# Nanobody mutants against limonene-1,2-epoxide hydrolase

The target is bacterial limonene-1,2-epoxide hydrolase.

Target sequence: MSVQEQIVYEVLEMWTRGQEETIQTWRDHCLPDFIWWNSGRGAVIGLEASIKKIEGMHEHLHFSYLKVPVKNFVSVGNVVIVERIDELYLEDGSLLQAVPVVGVVEFEGEKIKEWRDYCDDWVLKRQLQQKQ

Starting nanobody, numbered sequentially along the chain: EVQLQESGGGLVQAGGSLRLSCAASGRLFKGITMGWFRQAPGKEREFVAEIDWRGGSTYYADSVKGRFTISRDNAKNTVYLQMNSLKPEDTAVYYCAAYFRVGPEHAYWGQGTQVTVSS

All structures and binding effects here are computed rather than measured, and they may be mistaken.

## CDR3 and its neighbours

The first mutant carries V102→E in the nanobody's CDR3. Of the two, the working design (the best so far, here the starting sequence) is predicted to be by far the better binder. V102 rests against target Y9, L12, E13, V68 and V70, and its backbone hydrogen-bonds to E13 and to the backbone of V70. The mutant has no reliable pose, probably because glutamate brings a charge into a largely nonpolar site beside the acidic E13.

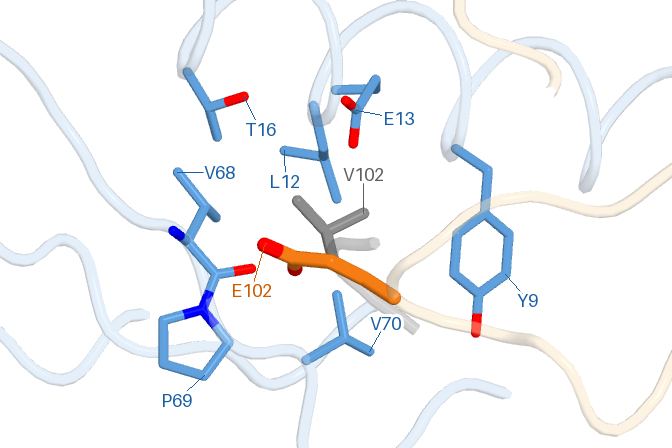
V102→E near target L12, E13, V68 and V70, with the old side chain gray, the new one orange and target residues blue, as in all close-ups. These views use one predicted model apiece and draw its polar contacts as dashes; the discussion ignores those that don't recur across predictions.

With V102→P + G103→N + Y108→S in place, predicted binding is much weaker. In the working design, G103 grazes target Y9, while Y108 lies against M1 and hydrogen-bonds to Q6. The mutant cannot be placed with confidence. Proline lacks an amide hydrogen and could disrupt the backbone bonding at 102, but the three effects cannot be separated.

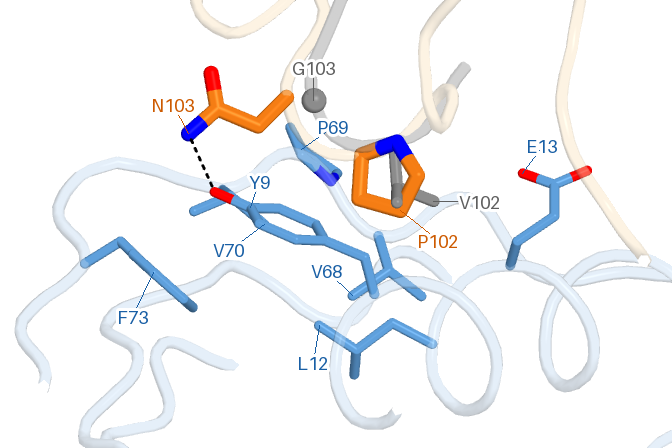
V102→P + G103→N near target Y9, E13 and V70.

After R27→F + H106→F + Y108→L, modelled binding deteriorates sharply. The new side chains cannot supply the salt bridge from CDR1's R27 to target E110, or the hydrogen bonds from H106 to Y9 and Y108 to Q6. With no dependable pose, it is unclear whether these losses or poorer fit, such as at the H106 contact with M1 and F73, matter most.

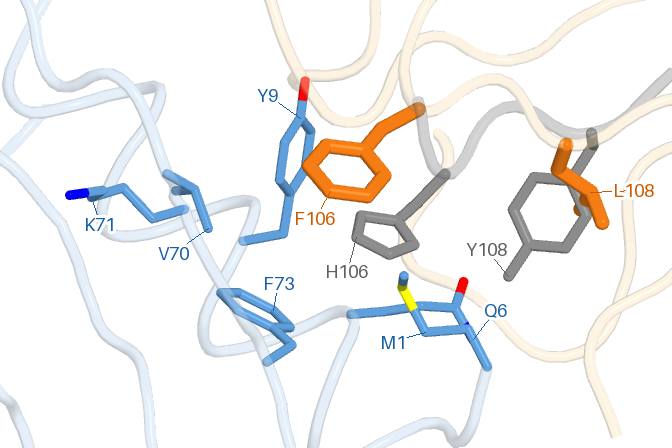
H106→F + Y108→L near target M1, Q6, Y9 and F73.

G103→A gives a large predicted improvement. Where glycine only brushes target Y9, alanine packs against both Y9 and V70. Its methyl group plausibly fills a small gap and stiffens the loop. Nearby, nanobody F29 gains contact with target H29 and the G31 backbone bonds to E10, while a few contacts lapse, including the Y108 bond to Q6. This mutant becomes the working design.

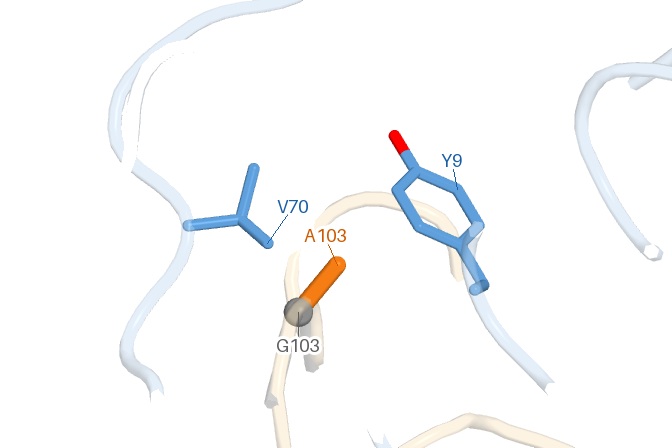
G103→A beside target Y9 and V70.

Between the working design and F100→P + A103→R + Y108→W, neither is predicted to bind better. Proline keeps only Y9 of the target residues that F100 touches (M1, Y9, E10 and E13). However, R103 retains the Y9 and V70 contacts and bonds to the target's K71 backbone, and W108 reaches Q6 as well as M1. CDR1 contacts also rearrange. Gains may offset losses, and the mutations are not kept.

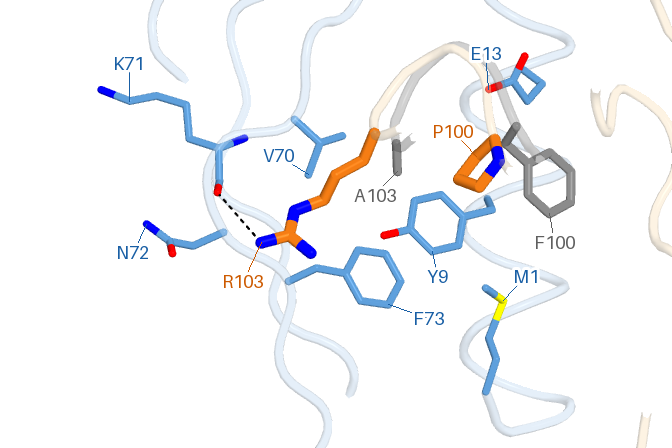
F100→P + A103→R near target Y9, E13, V70 and K71.

With V102→I, expected binding is about the same. Isoleucine keeps target L12 and E13 and adds Y9, but gives up V68 and both the packing and the backbone bond with V70. The site seems to accept a slightly larger branched hydrocarbon without rewarding it, so valine stays.

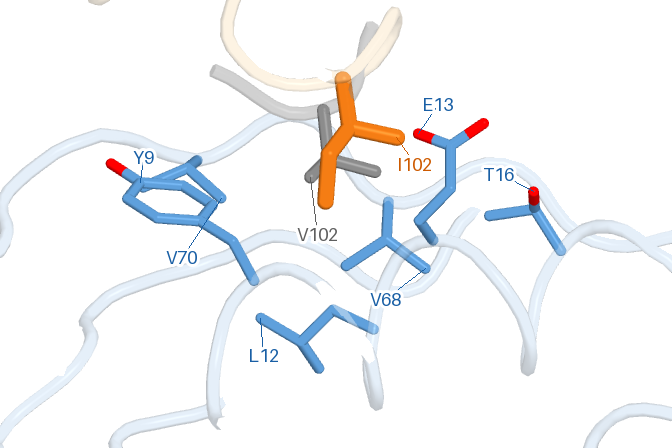
V102→I among target Y9, L12, E13, V68 and V70.

## CDR1 and CDR2 at the charged helical surface

After K30→R + T33→I + D52→Q, predicted binding improves. R30 preserves the lysine's backbone bond to target E10 and salt bridge to D28, and adds packing on M14 and a salt bridge to E21. In CDR2, Q52 lies against target R17 and hydrogen-bonds to it, where aspartate made only marginal contact. I33 just reaches E13 and R17, whereas threonine had no stable contact. The longer side chains may span the gap better, though none can be credited individually. All three enter the working design.

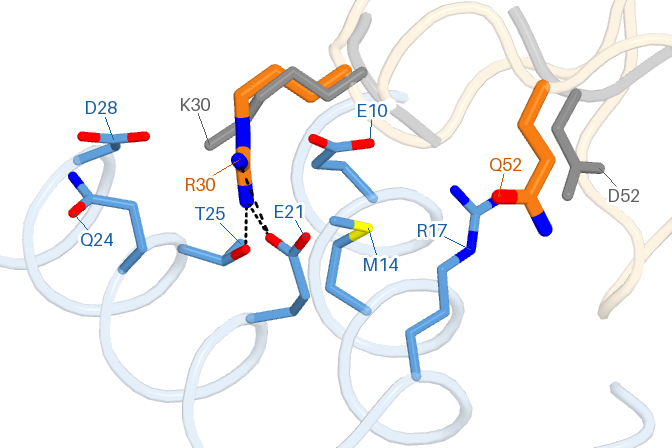
K30→R + D52→Q near target M14, R17, E21 and D28.

## The loops along target Y9, E10 and E13

F100→L causes a steep fall in predicted binding. The phenyl ring lies across target Y9, E10 and E13, and the leucine mutant has no trustworthy pose. Leucine may fit this surface poorly despite being hydrophobic. A ring cannot be an absolute requirement, however, since proline is tolerated alongside R103 and W108.

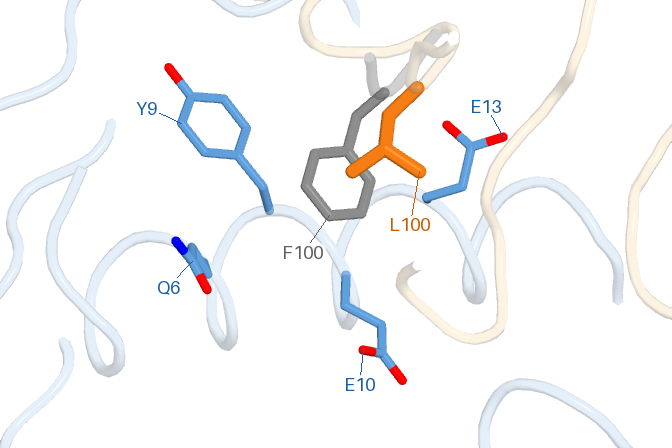
F100→L near target Y9, E10 and E13.

Against R30→Y + G31→K + H106→S, the working design is predicted to bind far better. Tyrosine cannot form the R30 salt bridges to target E21 and D28. Lysine may crowd position 31, whose backbone bonds to E10 and R17, and serine offers little to replace H106 against M1, Y9 and F73. No convincing pose emerges to distinguish these explanations.

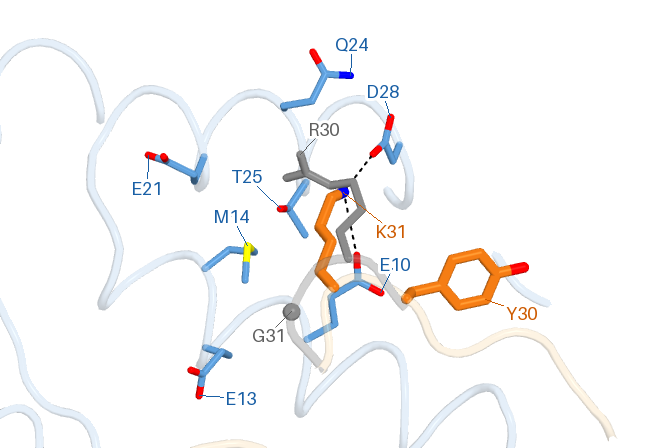
R30→Y + G31→K near target E10, M14, E21 and D28.

With F100→M + V102→S + Y108→F, computed binding is much weaker, and the pose is again uncertain. Methionine replaces the ring on target Y9, E10 and E13, serine puts a small polar group against L12, V68 and V70, and phenylalanine removes a hydroxyl near M1. The first two seem the likelier causes, although neither is tested alone.

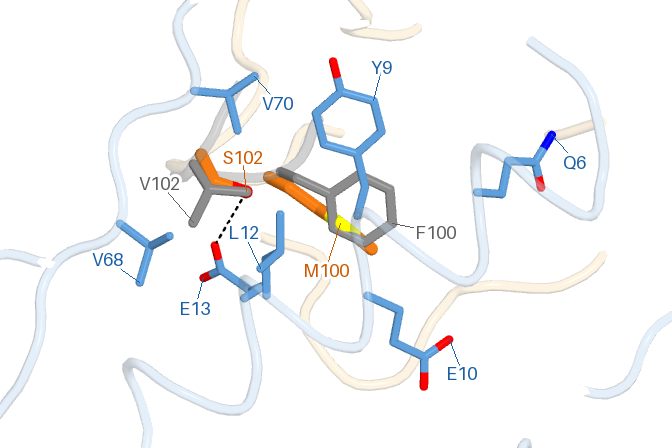
F100→M + V102→S near target Y9, L12, E13 and V70.

After F100→L + H106→L + Y108→M, modelled binding deteriorates greatly. L100 loses target E10, L106 keeps Y9 but loses M1 and F73, and M108 has no lasting contact. The nanobody shifts, forming salt bridges from R54 to target D28 and from R101 to E13, but bringing R101 near the like-charged R17 and breaking the R27 link to E110. F100→L is damaging by itself and could account for much of the decline.

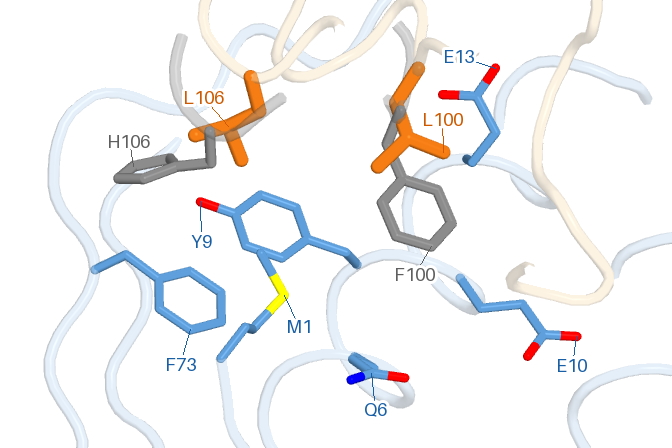
F100→L + H106→L near target M1, Y9, E10 and F73.

## CDR2 near target R17

R54→P lowers predicted binding substantially. Arginine only skims target R17, while proline packs against M14. In CDR1, however, F29 loses target E10 and H29, and R30 trades its backbone bond to E10 for simple packing. Proline's constrained backbone may disturb how the adjacent loops sit.

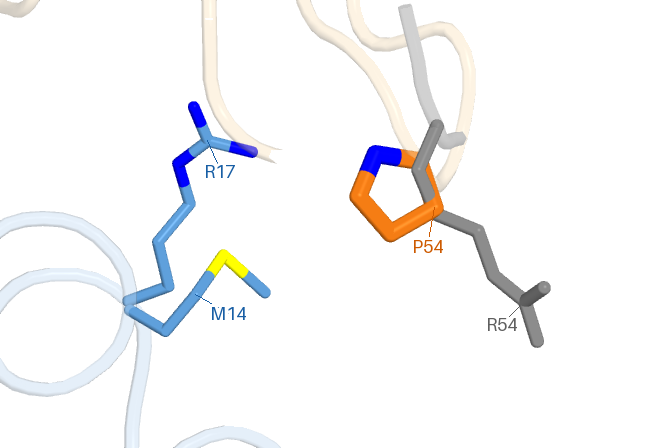
R54→P near target M14 and R17.

Of the working design and the R54→S mutant, the mutant is the better predicted binder. Serine makes only faint contact with target R17 and E21, and A103 loses V70, so the contacts do not explain the gain. Removing a positive charge near R17 without imposing proline's rigidity may help. S54 is carried forward.

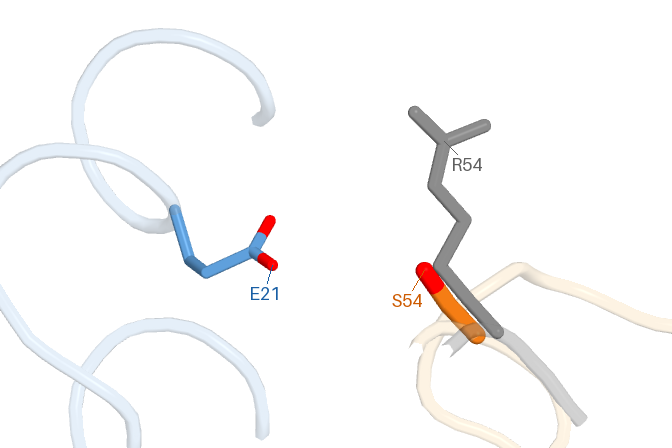
R54→S near target E21.

## CDR3 and CDR1 around the target's N-terminal region

With F100→Y, predicted binding is about the same. Tyrosine keeps the ring on target Y9, E10 and E13, adding contact with Q6 and a hydrogen bond to E10, while H106 loses M1. Preserving the ring's shape appears sufficient, and the hydroxyl brings no net benefit. F100 is retained.

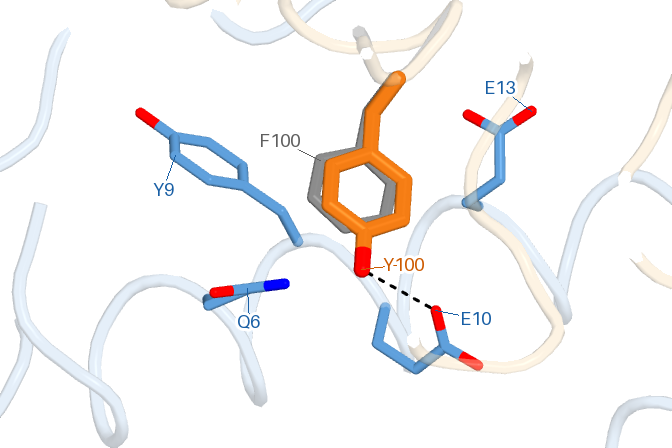
F100→Y near target Q6, Y9, E10 and E13.

After Y108→S, expected binding remains comparable, although serine gives up the contact with target M1. That contact therefore seems dispensable in this background, which suggests that the earlier losses involving position 108 owe more to the accompanying mutations. The working design keeps Y108.

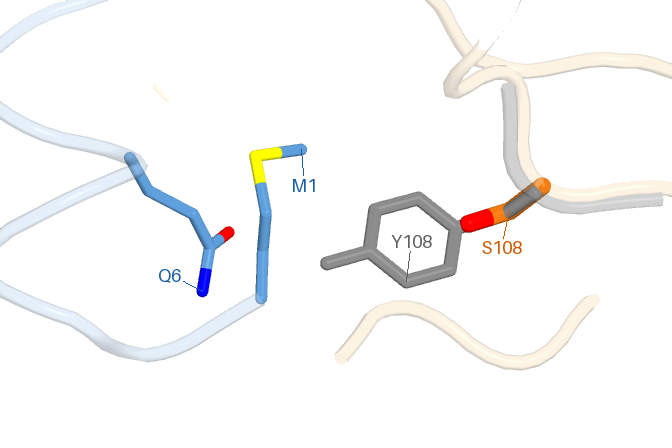
Y108→S near target M1 and Q6.

R30→F + R101→N + Y108→H brings a large drop in predicted binding. F30 keeps the backbone bond to target E10 and the M14 contact but loses the salt bridge to E21. N101 keeps its backbone bond to E13, and H108 leaves M1. Since position 108 tolerates serine, the loss of two positive charges against an acidic surface is a plausible, though unproven, cause.

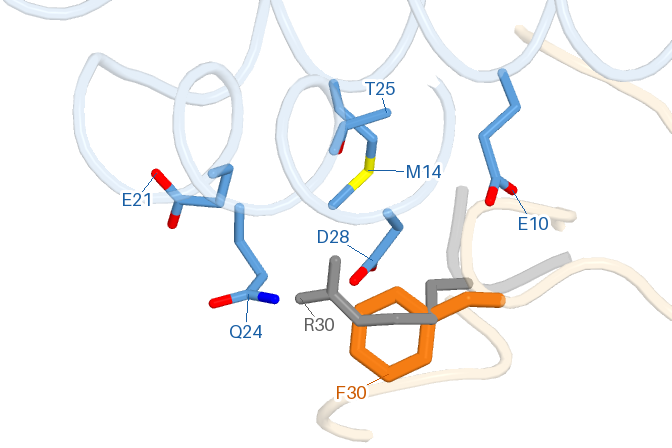
R30→F near target E10, M14 and E21.

## The interface as a whole

The best design combines K30→R, T33→I, D52→Q, R54→S and G103→A. It is predicted to bind far better than the starting nanobody, with a confidently modelled interface.

Final sequence: EVQLQESGGGLVQAGGSLRLSCAASGRLFRGIIMGWFRQAPGKEREFVAEIQWSGGSTYYADSVKGRFTISRDNAKNTVYLQMNSLKPEDTAVYYCAAYFRVAPEHAYWGQGTQVTVSS

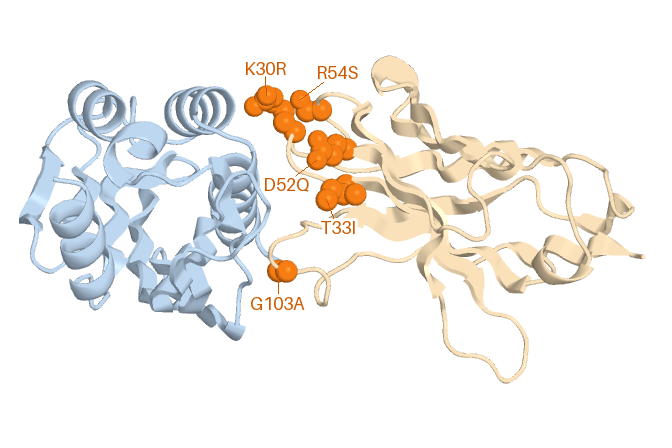
The final complex, with the target pale blue, the nanobody pale orange and side chains that differ from the start as orange spheres.

The predictions favor a CDR3 fitted closely to the target's helical Y9, E10, L12 and E13 and its loop residues V68 and V70. This means phenylalanine or tyrosine at nanobody position 100, valine or isoleucine at 102 with its backbone free to hydrogen-bond, and alanine over glycine at 103. H106 covers target M1 and F73, while position 108 is more permissive.

In CDR1, the favored design lays F29 against target Q6, I7, E10 and H29, bonds the G31 backbone to E10 and R17, and pairs R27 with E110 and R30 with E21. In CDR2, it sets the uncharged Q52 and S54 near target R17. The evidence for R27, R30, G31, I33, Q52 and H106 comes only from combined mutations.

The clearest predicted liabilities are glutamate at 102, leucine at 100 and proline at 54. Combinations that remove the CDR1 arginines or replace H106 are also disfavored, and added hydrophobicity or an extra hydrogen bond does not by itself ensure better predicted binding.